# Mutations in a minibinder against MraZ

The target was the transcriptional regulator MraZ from unclassified Pelagibacteraceae.

Target sequence: MIMFLSSFFGIIDSKNRIAIPSSYRATIKETKEKVYLFKSLKYPCLEIHLASKINSLVKSFDEKDFFSKKNDHFKTAILSDLEEINIDNDGRFTLRETHQLFSKIKKEILFIGKGNHFEIWQQDLGEKHKLESRKKFK

Starting minibinder: MPESEIAYLAREGFKEFFREVLRKLEGEGPEAVELAEVAFEILSPFYFPDDPEGAADRRRAFDEVVAEYKSQ

Backbone model:
């Protein structure tokens, strides 16, 4: 079962690397899938998804056959911000500047599990998101 | 519904994504807006499958970006 649960504190180090929580790394390893990072269209955070989710999305674009000639330029316009994450032996990956600027991460990070994916937030924004989510259900 | 910092930043990030999409598609001429519309229609169900209010807000945000683009 693929489950990213709970939330975890983290930091970006002086080499712009982020350590993925050990439980999330274990879940990724169990799936044997590559993982991708992109800017969220729903929240001011980064999202990490398994390759199977990304392949589904790419297939949806490929099914729009009337764009066949323009499909390459179209895919470039949409997909160029997707990044395959390479997790090193220490459980870290390097966060690119474009993603740092988007998420406003400078040091403190909050990881938030969302079941089939997880999110990477600047800590204060992530805490506000959790608080606002709880208020909507009280 | 009160506007929160999270909601504001999320909406601005969405708009900036589509501003960049339109900029990248500018060489397609008059079809750039149609292509961006199709992209929005593909991406919306992945982000807002059970949130019609959120989807409607993002439709309005997308329309704002298109209006900006056409006014250039």
């Amino acid at each position: 079962m693929i489950m990213f649960l709970s939330s975890f504190f983290g930091i970006i180090d002086s080499k712009n690397r982020i350590a993925i929580p050990s439980s999330y790394r274990a879940t990724i390893k169990e799936t044997k899938e590559k993982v991708y990072l992109f800017k969220s269209l729903k929240y001011p955070c980064l999202e990490i998804h398994l390759a199977s989710k990304i392949n589904s999305l790419v297939k949806s674009f490929d099914e729009k056959d009337f764009f066949s000639k323009k499909n390459d330029h179209f895919k470039t316009a949409i997909l160029s911000d997707l990044e395959e994450i390479n997790i090193d032996n220490d459980g870290r990956f390097t966060l690119r500047e474009t993603h740092q600027l988007f998420s406003k991460i400078k040091k403190e990070i909050l990881f938030i599990g969302k079941g089939n994916h997880f999110e990477i937030w600047q800590q204060d924004l992530g805490e506000k998101h959790k608080l606002e989510s709880r208020k909507k259900f009280k | 519904m009160p506007e929160s910092e999270i909601a504001y930043l999320a909406r601005e990030g969405f708009k900036e994504f589509f501003r960049e999409v339109l900029r990248k598609l500018e060489g397609e001429g008059p079809e750039a807006v149609e292509l961006a519309e199709v992209a929005f229609e593909i991406l919306s169900p992945f982000y807002f499958p059970d949130d019609p209010e959120g989807a409607a807000d993002r439709r309005r945000a997308f329309d704002e970006v298109v209006a900006e683009y056409k006014s250039q």

All structures and all effects on binding came from computation, and none was measured.

## F48L

Binder F48, in the loop after helix 2, rested against target K42. With leucine there, predicted affinity was higher, and the mutant became the baseline. L48 made a backbone hydrogen bond to K42, while binder Y47 lost contact with target F38. The smaller side chain may have let the loop settle into a better hydrogen-bonding position.

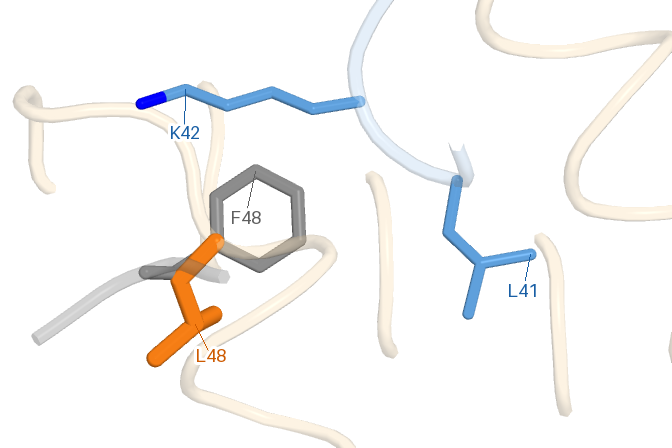
F48L beside target L41 and K42, with the old side chain in gray, the new one in orange and target residues in blue. In every panel, a dashed line is a polar contact in that particular model; only those that persist from model to model count as bonds in the text.

## F14L/I42E

In the binder, F14 on helix 1 only grazed target L41, whereas I42 on helix 2 lay against target S60, F61 and K64. The predicted effect of the pair was negative. L14 made fuller contact with L41, and E42 formed a salt bridge with K64 but lost S60. Placing a carboxylate against the F61 ring probably cost more than the bridge returned, though the two mutations were not separated.

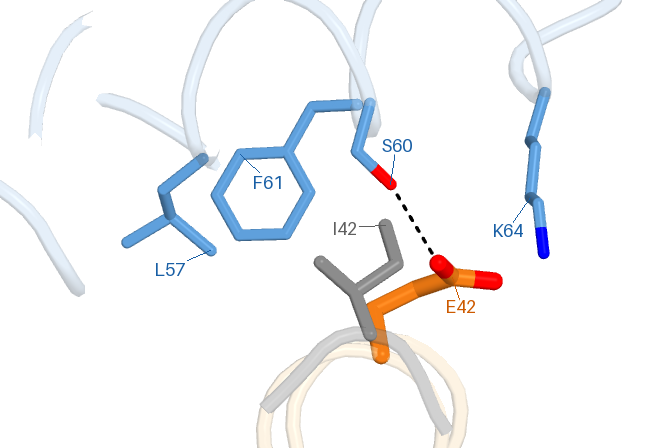
I42E among target L57, S60, F61 and K64.

## S4T/E28L

Near the binder's N terminus, S4 hydrogen-bonded to target E132, and on helix 1, E28 brushed target K70 and H73. Replacing both was predicted to be tolerated, without a gain, so the baseline stood. T4 traded the hydrogen bond for packing against E132, and L28 settled on H73. Binder I6 lost target K128, so small gains and losses may have cancelled.

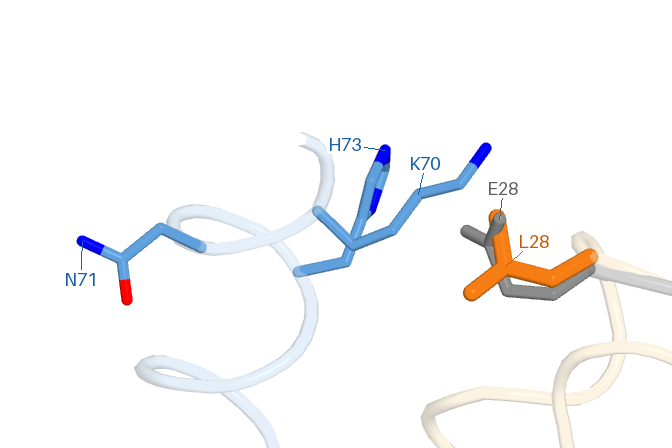
E28L with target K70, N71 and H73.

## F17R

The ring of binder F17, midway along helix 1, lay on target L41. By the model, the arginine mutant was far less likely to bind. R17 still reached L41 and added a salt bridge to target D81, and binder E20 paired with target K39. Those ion pairs apparently could not make up for losing a broad nonpolar face against the leucine.

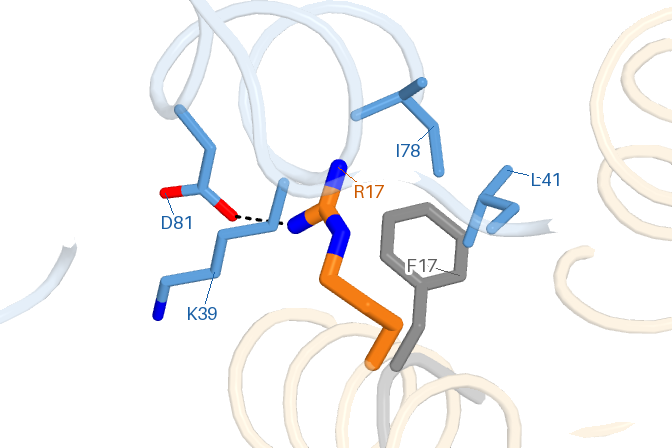
F17R with target K39, L41, I78 and D81.

## F14H/F46L

Binder F14 had only its glancing contact with target L41, but F46 on helix 2 engaged target F38, K53 and L57. Predicted affinity was much lower for the double mutant. H14 remained peripheral, while L46 held only K53, giving up both hydrophobic partners. That made position 46 a plausible source of the loss, although a polar histidine at 14 could also have unsettled the binder.

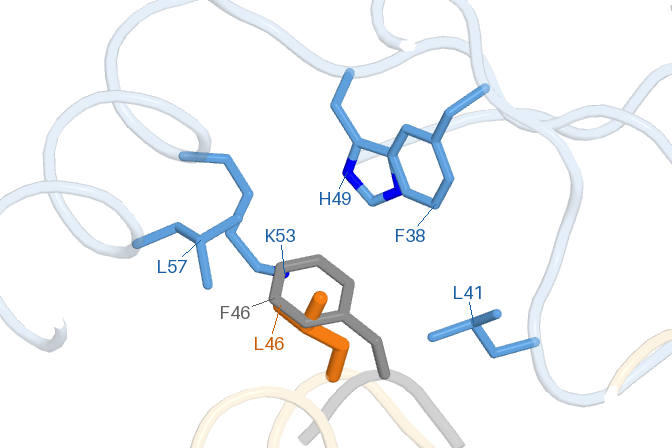
F46L among target F38, L41, H49, K53 and L57.

## F17M

Here methionine replaced the binder's F17, the ring that sat against target L41. The mutation was predicted to be strongly damaging. M17 kept L41 and also reached target K39, so the contacts alone did not explain the result. With arginine also faring poorly, I inferred that this site favored a flat, rigid ring over a flexible chain, charged or not.

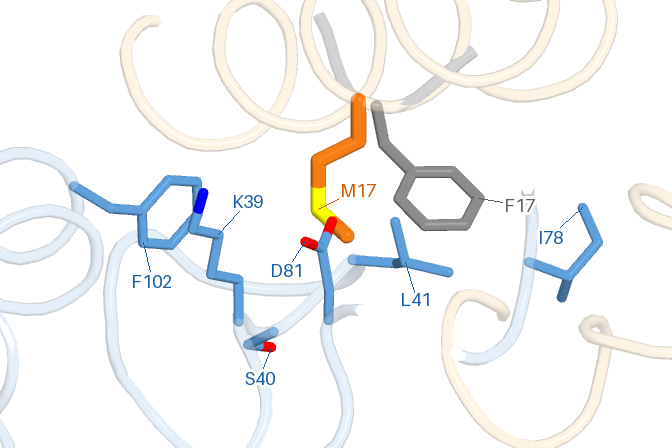
F17M with target K39, S40, L41, I78, D81 and F102.

## R58M

From binder helix 3, R58 donated a hydrogen bond to the backbone of target K42. Methionine left predicted affinity about the same and was not carried forward. M58 lost the bond and merely skimmed target L41. The bond probably contributed little, as often happens when water can satisfy the same polar groups.

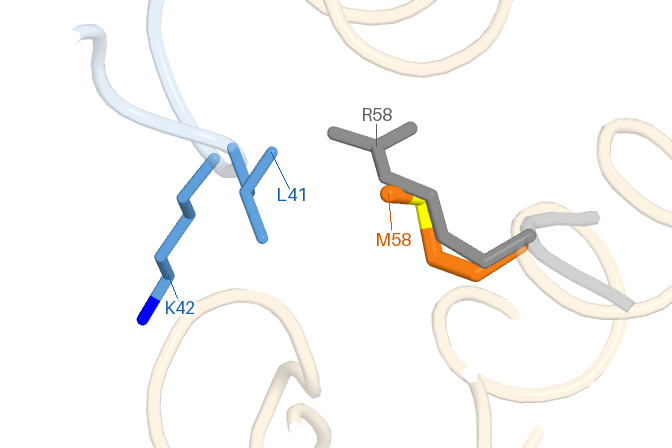
R58M near target L41 and K42.

## F46A/P49A

Binder F46 covered target F38, K53 and L57, and P49, in the following loop, lightly met target K42. Changing both to alanine had a negative predicted effect. Neither alanine held a lasting contact with the target, and new hydrogen bonds from binder E28 to target H73 and binder Y47 to target K42 did not compensate. Lost aromatic packing was a likely cause, though removing the proline may also have loosened the loop.

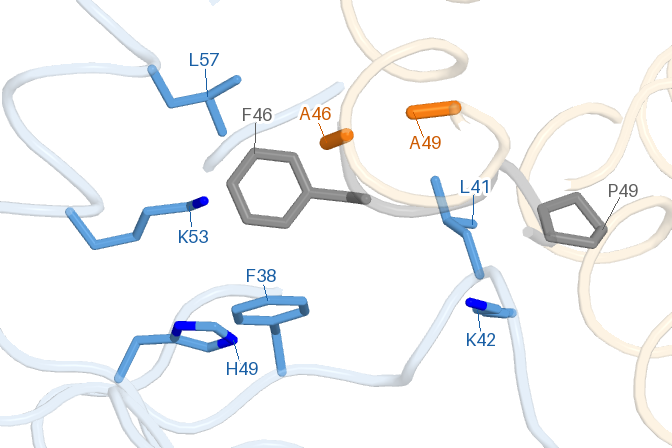
F46A/P49A with target F38, L41, K42, H49, K53 and L57.

## A10Y

The methyl group of A10, on binder helix 1, sat against target Y43. Tyrosine in its place made the design far less likely to bind, by the model. The mutant could not be placed reliably on the target, leaving no new contacts to interpret. Most likely, the helix approached Y43 too closely to make room for a ring.

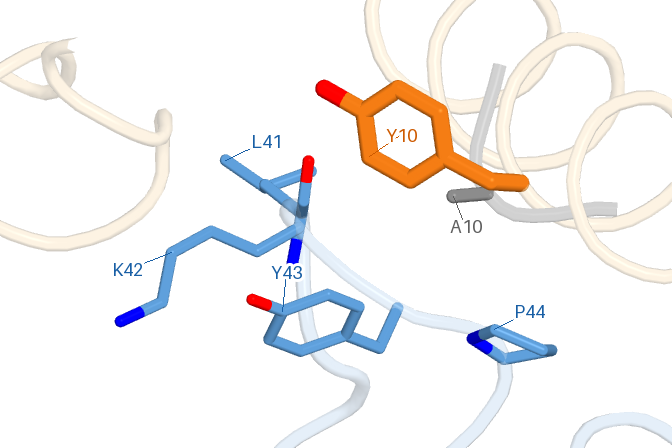
A10Y with target L41, K42, Y43 and P44.

## A10V

Valine was a smaller step up from binder A10 at the same contact with target Y43. Its predicted effect was strongly negative. V10 touched both K42 and Y43 of the target, but binder I6 lost target E132 and binder L43 lost target L41. Even this much bulk seemed to shift the fit elsewhere, and valine is also a poorer helix former than alanine.

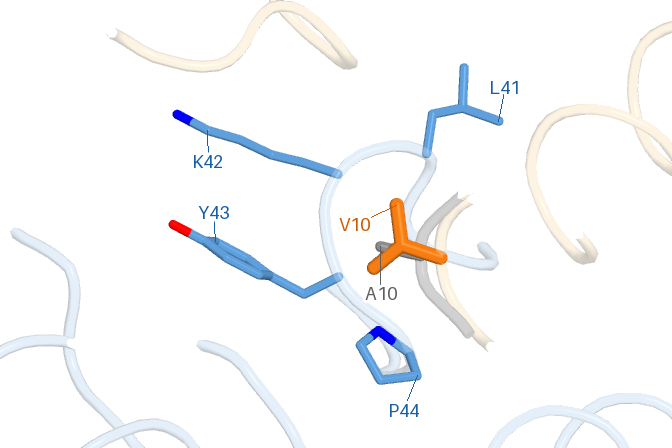
A10V beside target L41, K42, Y43 and P44.

## F14W/V21F

Both mutations enlarged side chains on binder helix 1, where F14 skirted target L41 and V21 met target I78. Predicted affinity was lower than for the baseline. W14 pressed on L41, and F21 spread across target F74, A77 and I78. Meanwhile, binder K24 lost its hydrogen bond to target S80 and binder L25 lost target F74, suggesting that the added bulk displaced neighboring contacts.

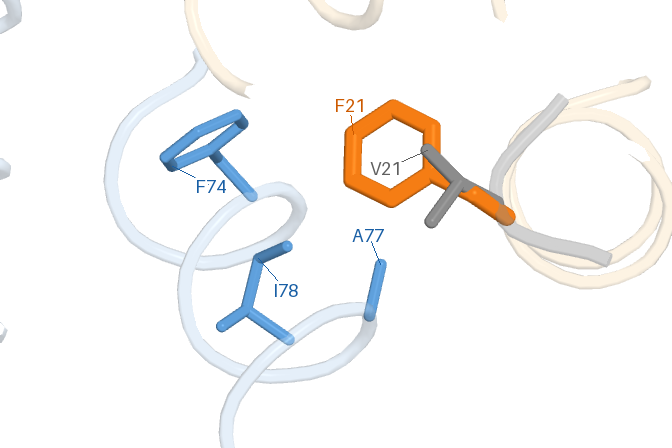
V21F with target F74, A77 and I78.

## E34R

This mutation reversed the charge of E34 on binder helix 2, which had only a faint contact with target F67. The predicted effect was neutral, and the baseline was kept. R34 found no stable partner on the target, as one would expect of a position facing mostly solvent.

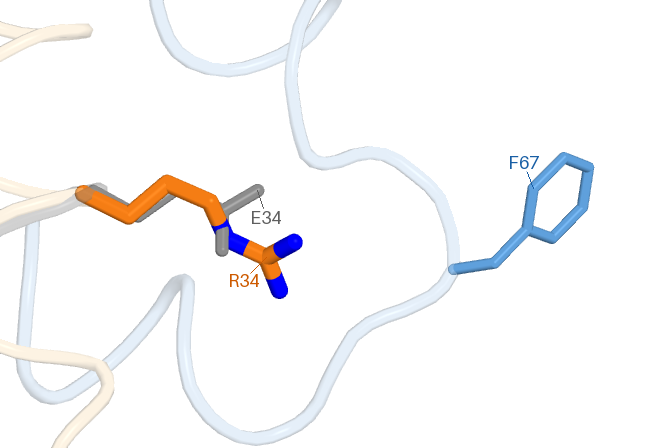
E34R near target F67.

## K24R/Y47F

On binder helix 1, K24 lay against target A77 and hydrogen-bonded to target S80, while Y47 at the end of helix 2 touched target L41. Together the mutations were predicted to be advantageous, and they joined F48L in the baseline.

R24 kept the lysine's contacts and added a hydrogen bond to the A77 backbone and a salt bridge with target D81. F47 moved from L41 to target F38, H49, K53 and L57, and binder L48 and P49 closed onto target L41 and K42, respectively. A guanidinium can serve several acceptors at once, and a ring without a hydroxyl is easier to bury, so either mutation or both could have supplied the gain.

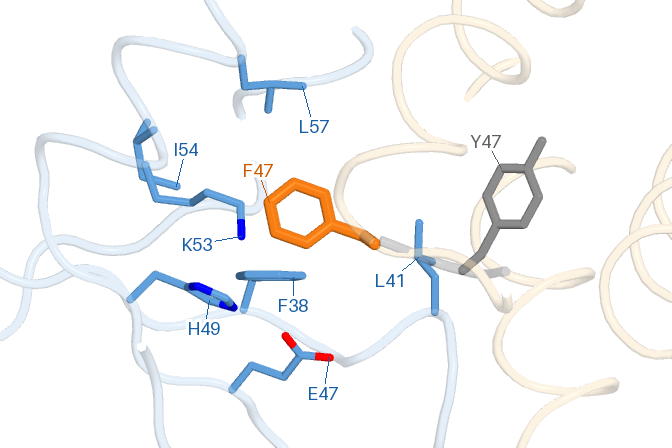
Y47F among target F38, L41, E47, H49, K53, I54 and L57.

## S4T/F17R

In the new baseline, binder S4 still hydrogen-bonded to target E132, and binder F17 still lay on target L41. This mutant had much lower predicted affinity. T4 retained the hydrogen bond. R17 contacted target F38, K39 and L41 and bonded to the backbone of target I78, while binder E20 paired with K39 but came near the like-charged target D81. Given the earlier single mutant, loss of the F17 ring was the likelier cause.

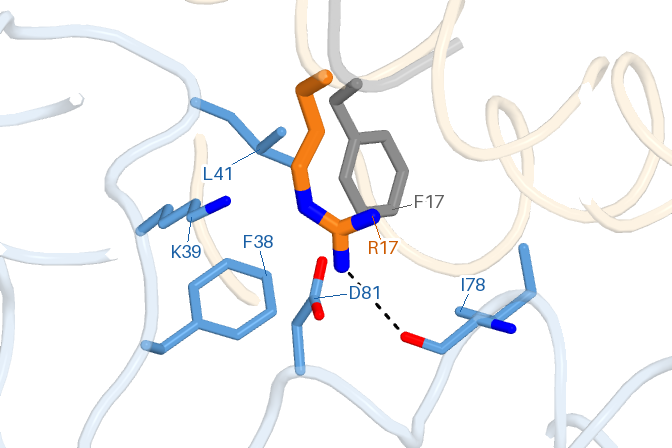
F17R with target F38, K39, L41, I78 and D81.

## F14W

Tryptophan was introduced alone at binder F14, on the fringe of target L41. It was predicted to be highly damaging. W14 engaged L41 more fully, but binder F47 lost target H49 and K53, and binder F46 lost target S56, though each picked up another contact. The larger indole may have pushed the end of helix 2 out of its preferred seat.

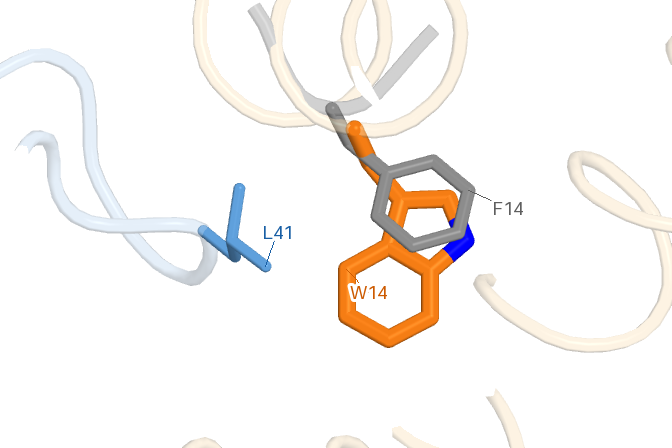
F14W beside target L41.

## E28F

Binder E28 remained just within reach of target K70 and H73. With phenylalanine there, the model made binding less likely. F28 lay against both residues, and binder L43 gained hydrophobic contacts, but binder F47 slipped away from target F38 and H49. Since leucine had been tolerated alongside S4T, the ring's bulk seemed a better explanation than the lost charge.

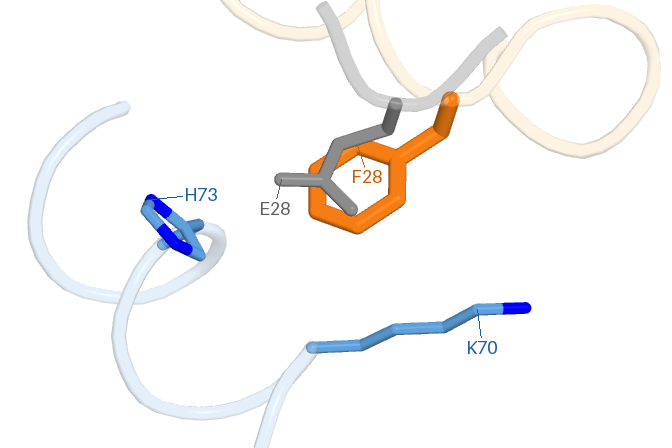
E28F with target K70 and H73.

## A10G/F46V

This mutant shortened binder A10, which met target Y43, and binder F46, which now spanned target K53, S56, L57 and S60. The predicted effect was sharply negative, and no trustworthy bound arrangement emerged. Both mutations removed nonpolar surface and introduced residues that favor helices less, so either could have been responsible.

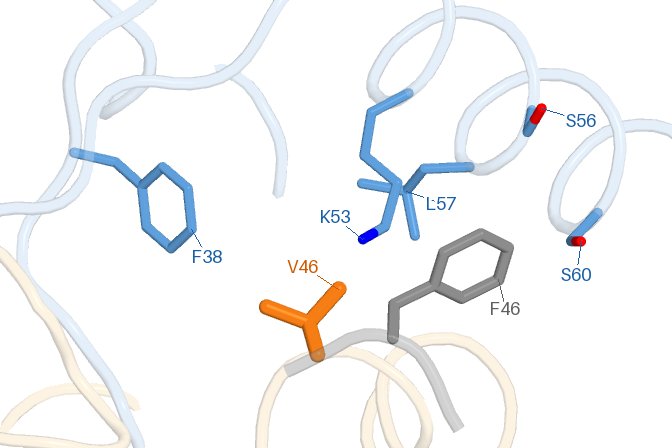
F46V, laid onto the baseline's pose, with target F38, K53, S56, L57 and S60.

## A10G/F17R

Along binder helix 1, A10 and F17 rested on target Y43 and L41, respectively. Predicted affinity was far lower with both replaced, and the binder's placement was too uncertain to assign contacts. F17R alone had already carried a large predicted penalty, so this mutant said little about glycine itself.

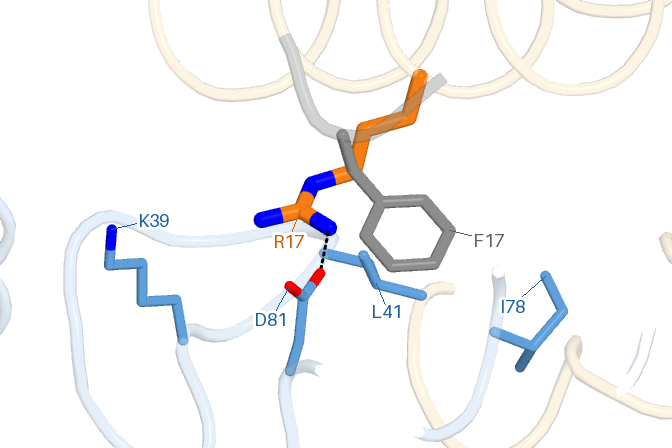
F17R shown with target K39, L41, I78 and D81.

## E5D/R24H

Binder E5 lay along target L125 and formed a salt bridge with target K128, while binder R24 engaged target A77, S80 and D81. The double mutant was much less likely to bind, by the model. D5 kept the salt bridge but lost L125, and H24 retained only its packing against A77. Binder S4 and I6 also let go of target E132. Both replacements were probably too short to reach all the former partners, though their shares of the loss were unresolved.

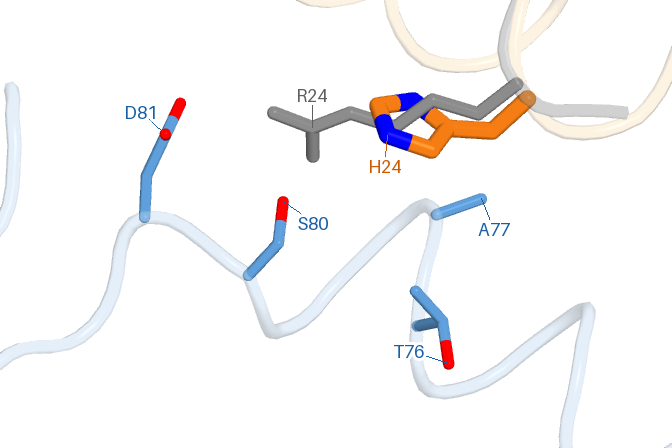
R24H with target T76, A77, S80 and D81.

## The final design: K24R/Y47F/F48L

The best design of the run carried K24R/Y47F/F48L. Its predicted affinity was higher than that of the starting design, and its interface was modelled with confidence.

Final sequence: MPESEIAYLAREGFKEFFREVLRRLEGEGPEAVELAEVAFEILSPFFLPDDPEGAADRRRAFDEVVAEYKSQ

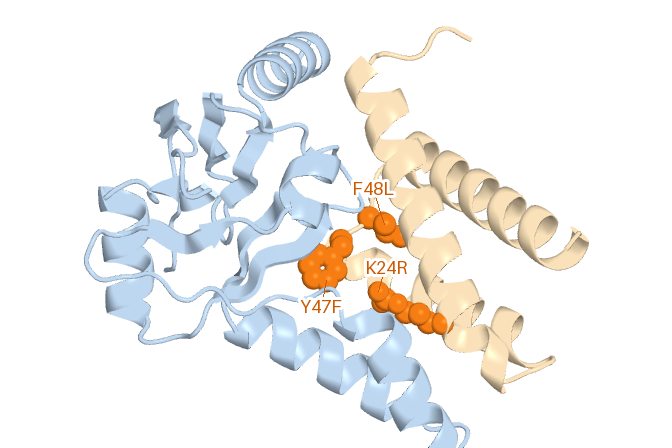
The final complex, with the target in pale blue, the binder in pale orange and the side chains that differ from the start as orange spheres.

## What the predictions favored against MraZ

On binder helix 1, the predictions favored alanine at 10 against target Y43 and phenylalanine at 17 against target L41, the preferences best supported by single mutants. Arginine at 24 appeared to suit target A77, S80 and D81, although that position was only ever changed in pairs. Binder E5, I6 and L9 covered the region around target L125, but their roles were not isolated.

On helix 2, the favored side chains were hydrophobic: isoleucine at 42 against target F61, and phenylalanines at 46 and 47 around target K53 and L57. This evidence also came from double mutants. In the following loop, leucine was preferred to phenylalanine at 48, while binder positions 34 and 58 each tolerated the replacement tried.

The predictions argued against enlarging binder position 10, putting a flexible chain at 17, or placing tryptophan at 14 or phenylalanine at 28. Less directly, they disfavored a negative charge at 42 and a smaller residue at 46. Added salt bridges and packing often came with lower predicted affinity, so the favored binder was one that gained contacts while keeping its close fit around target L41, Y43 and L57.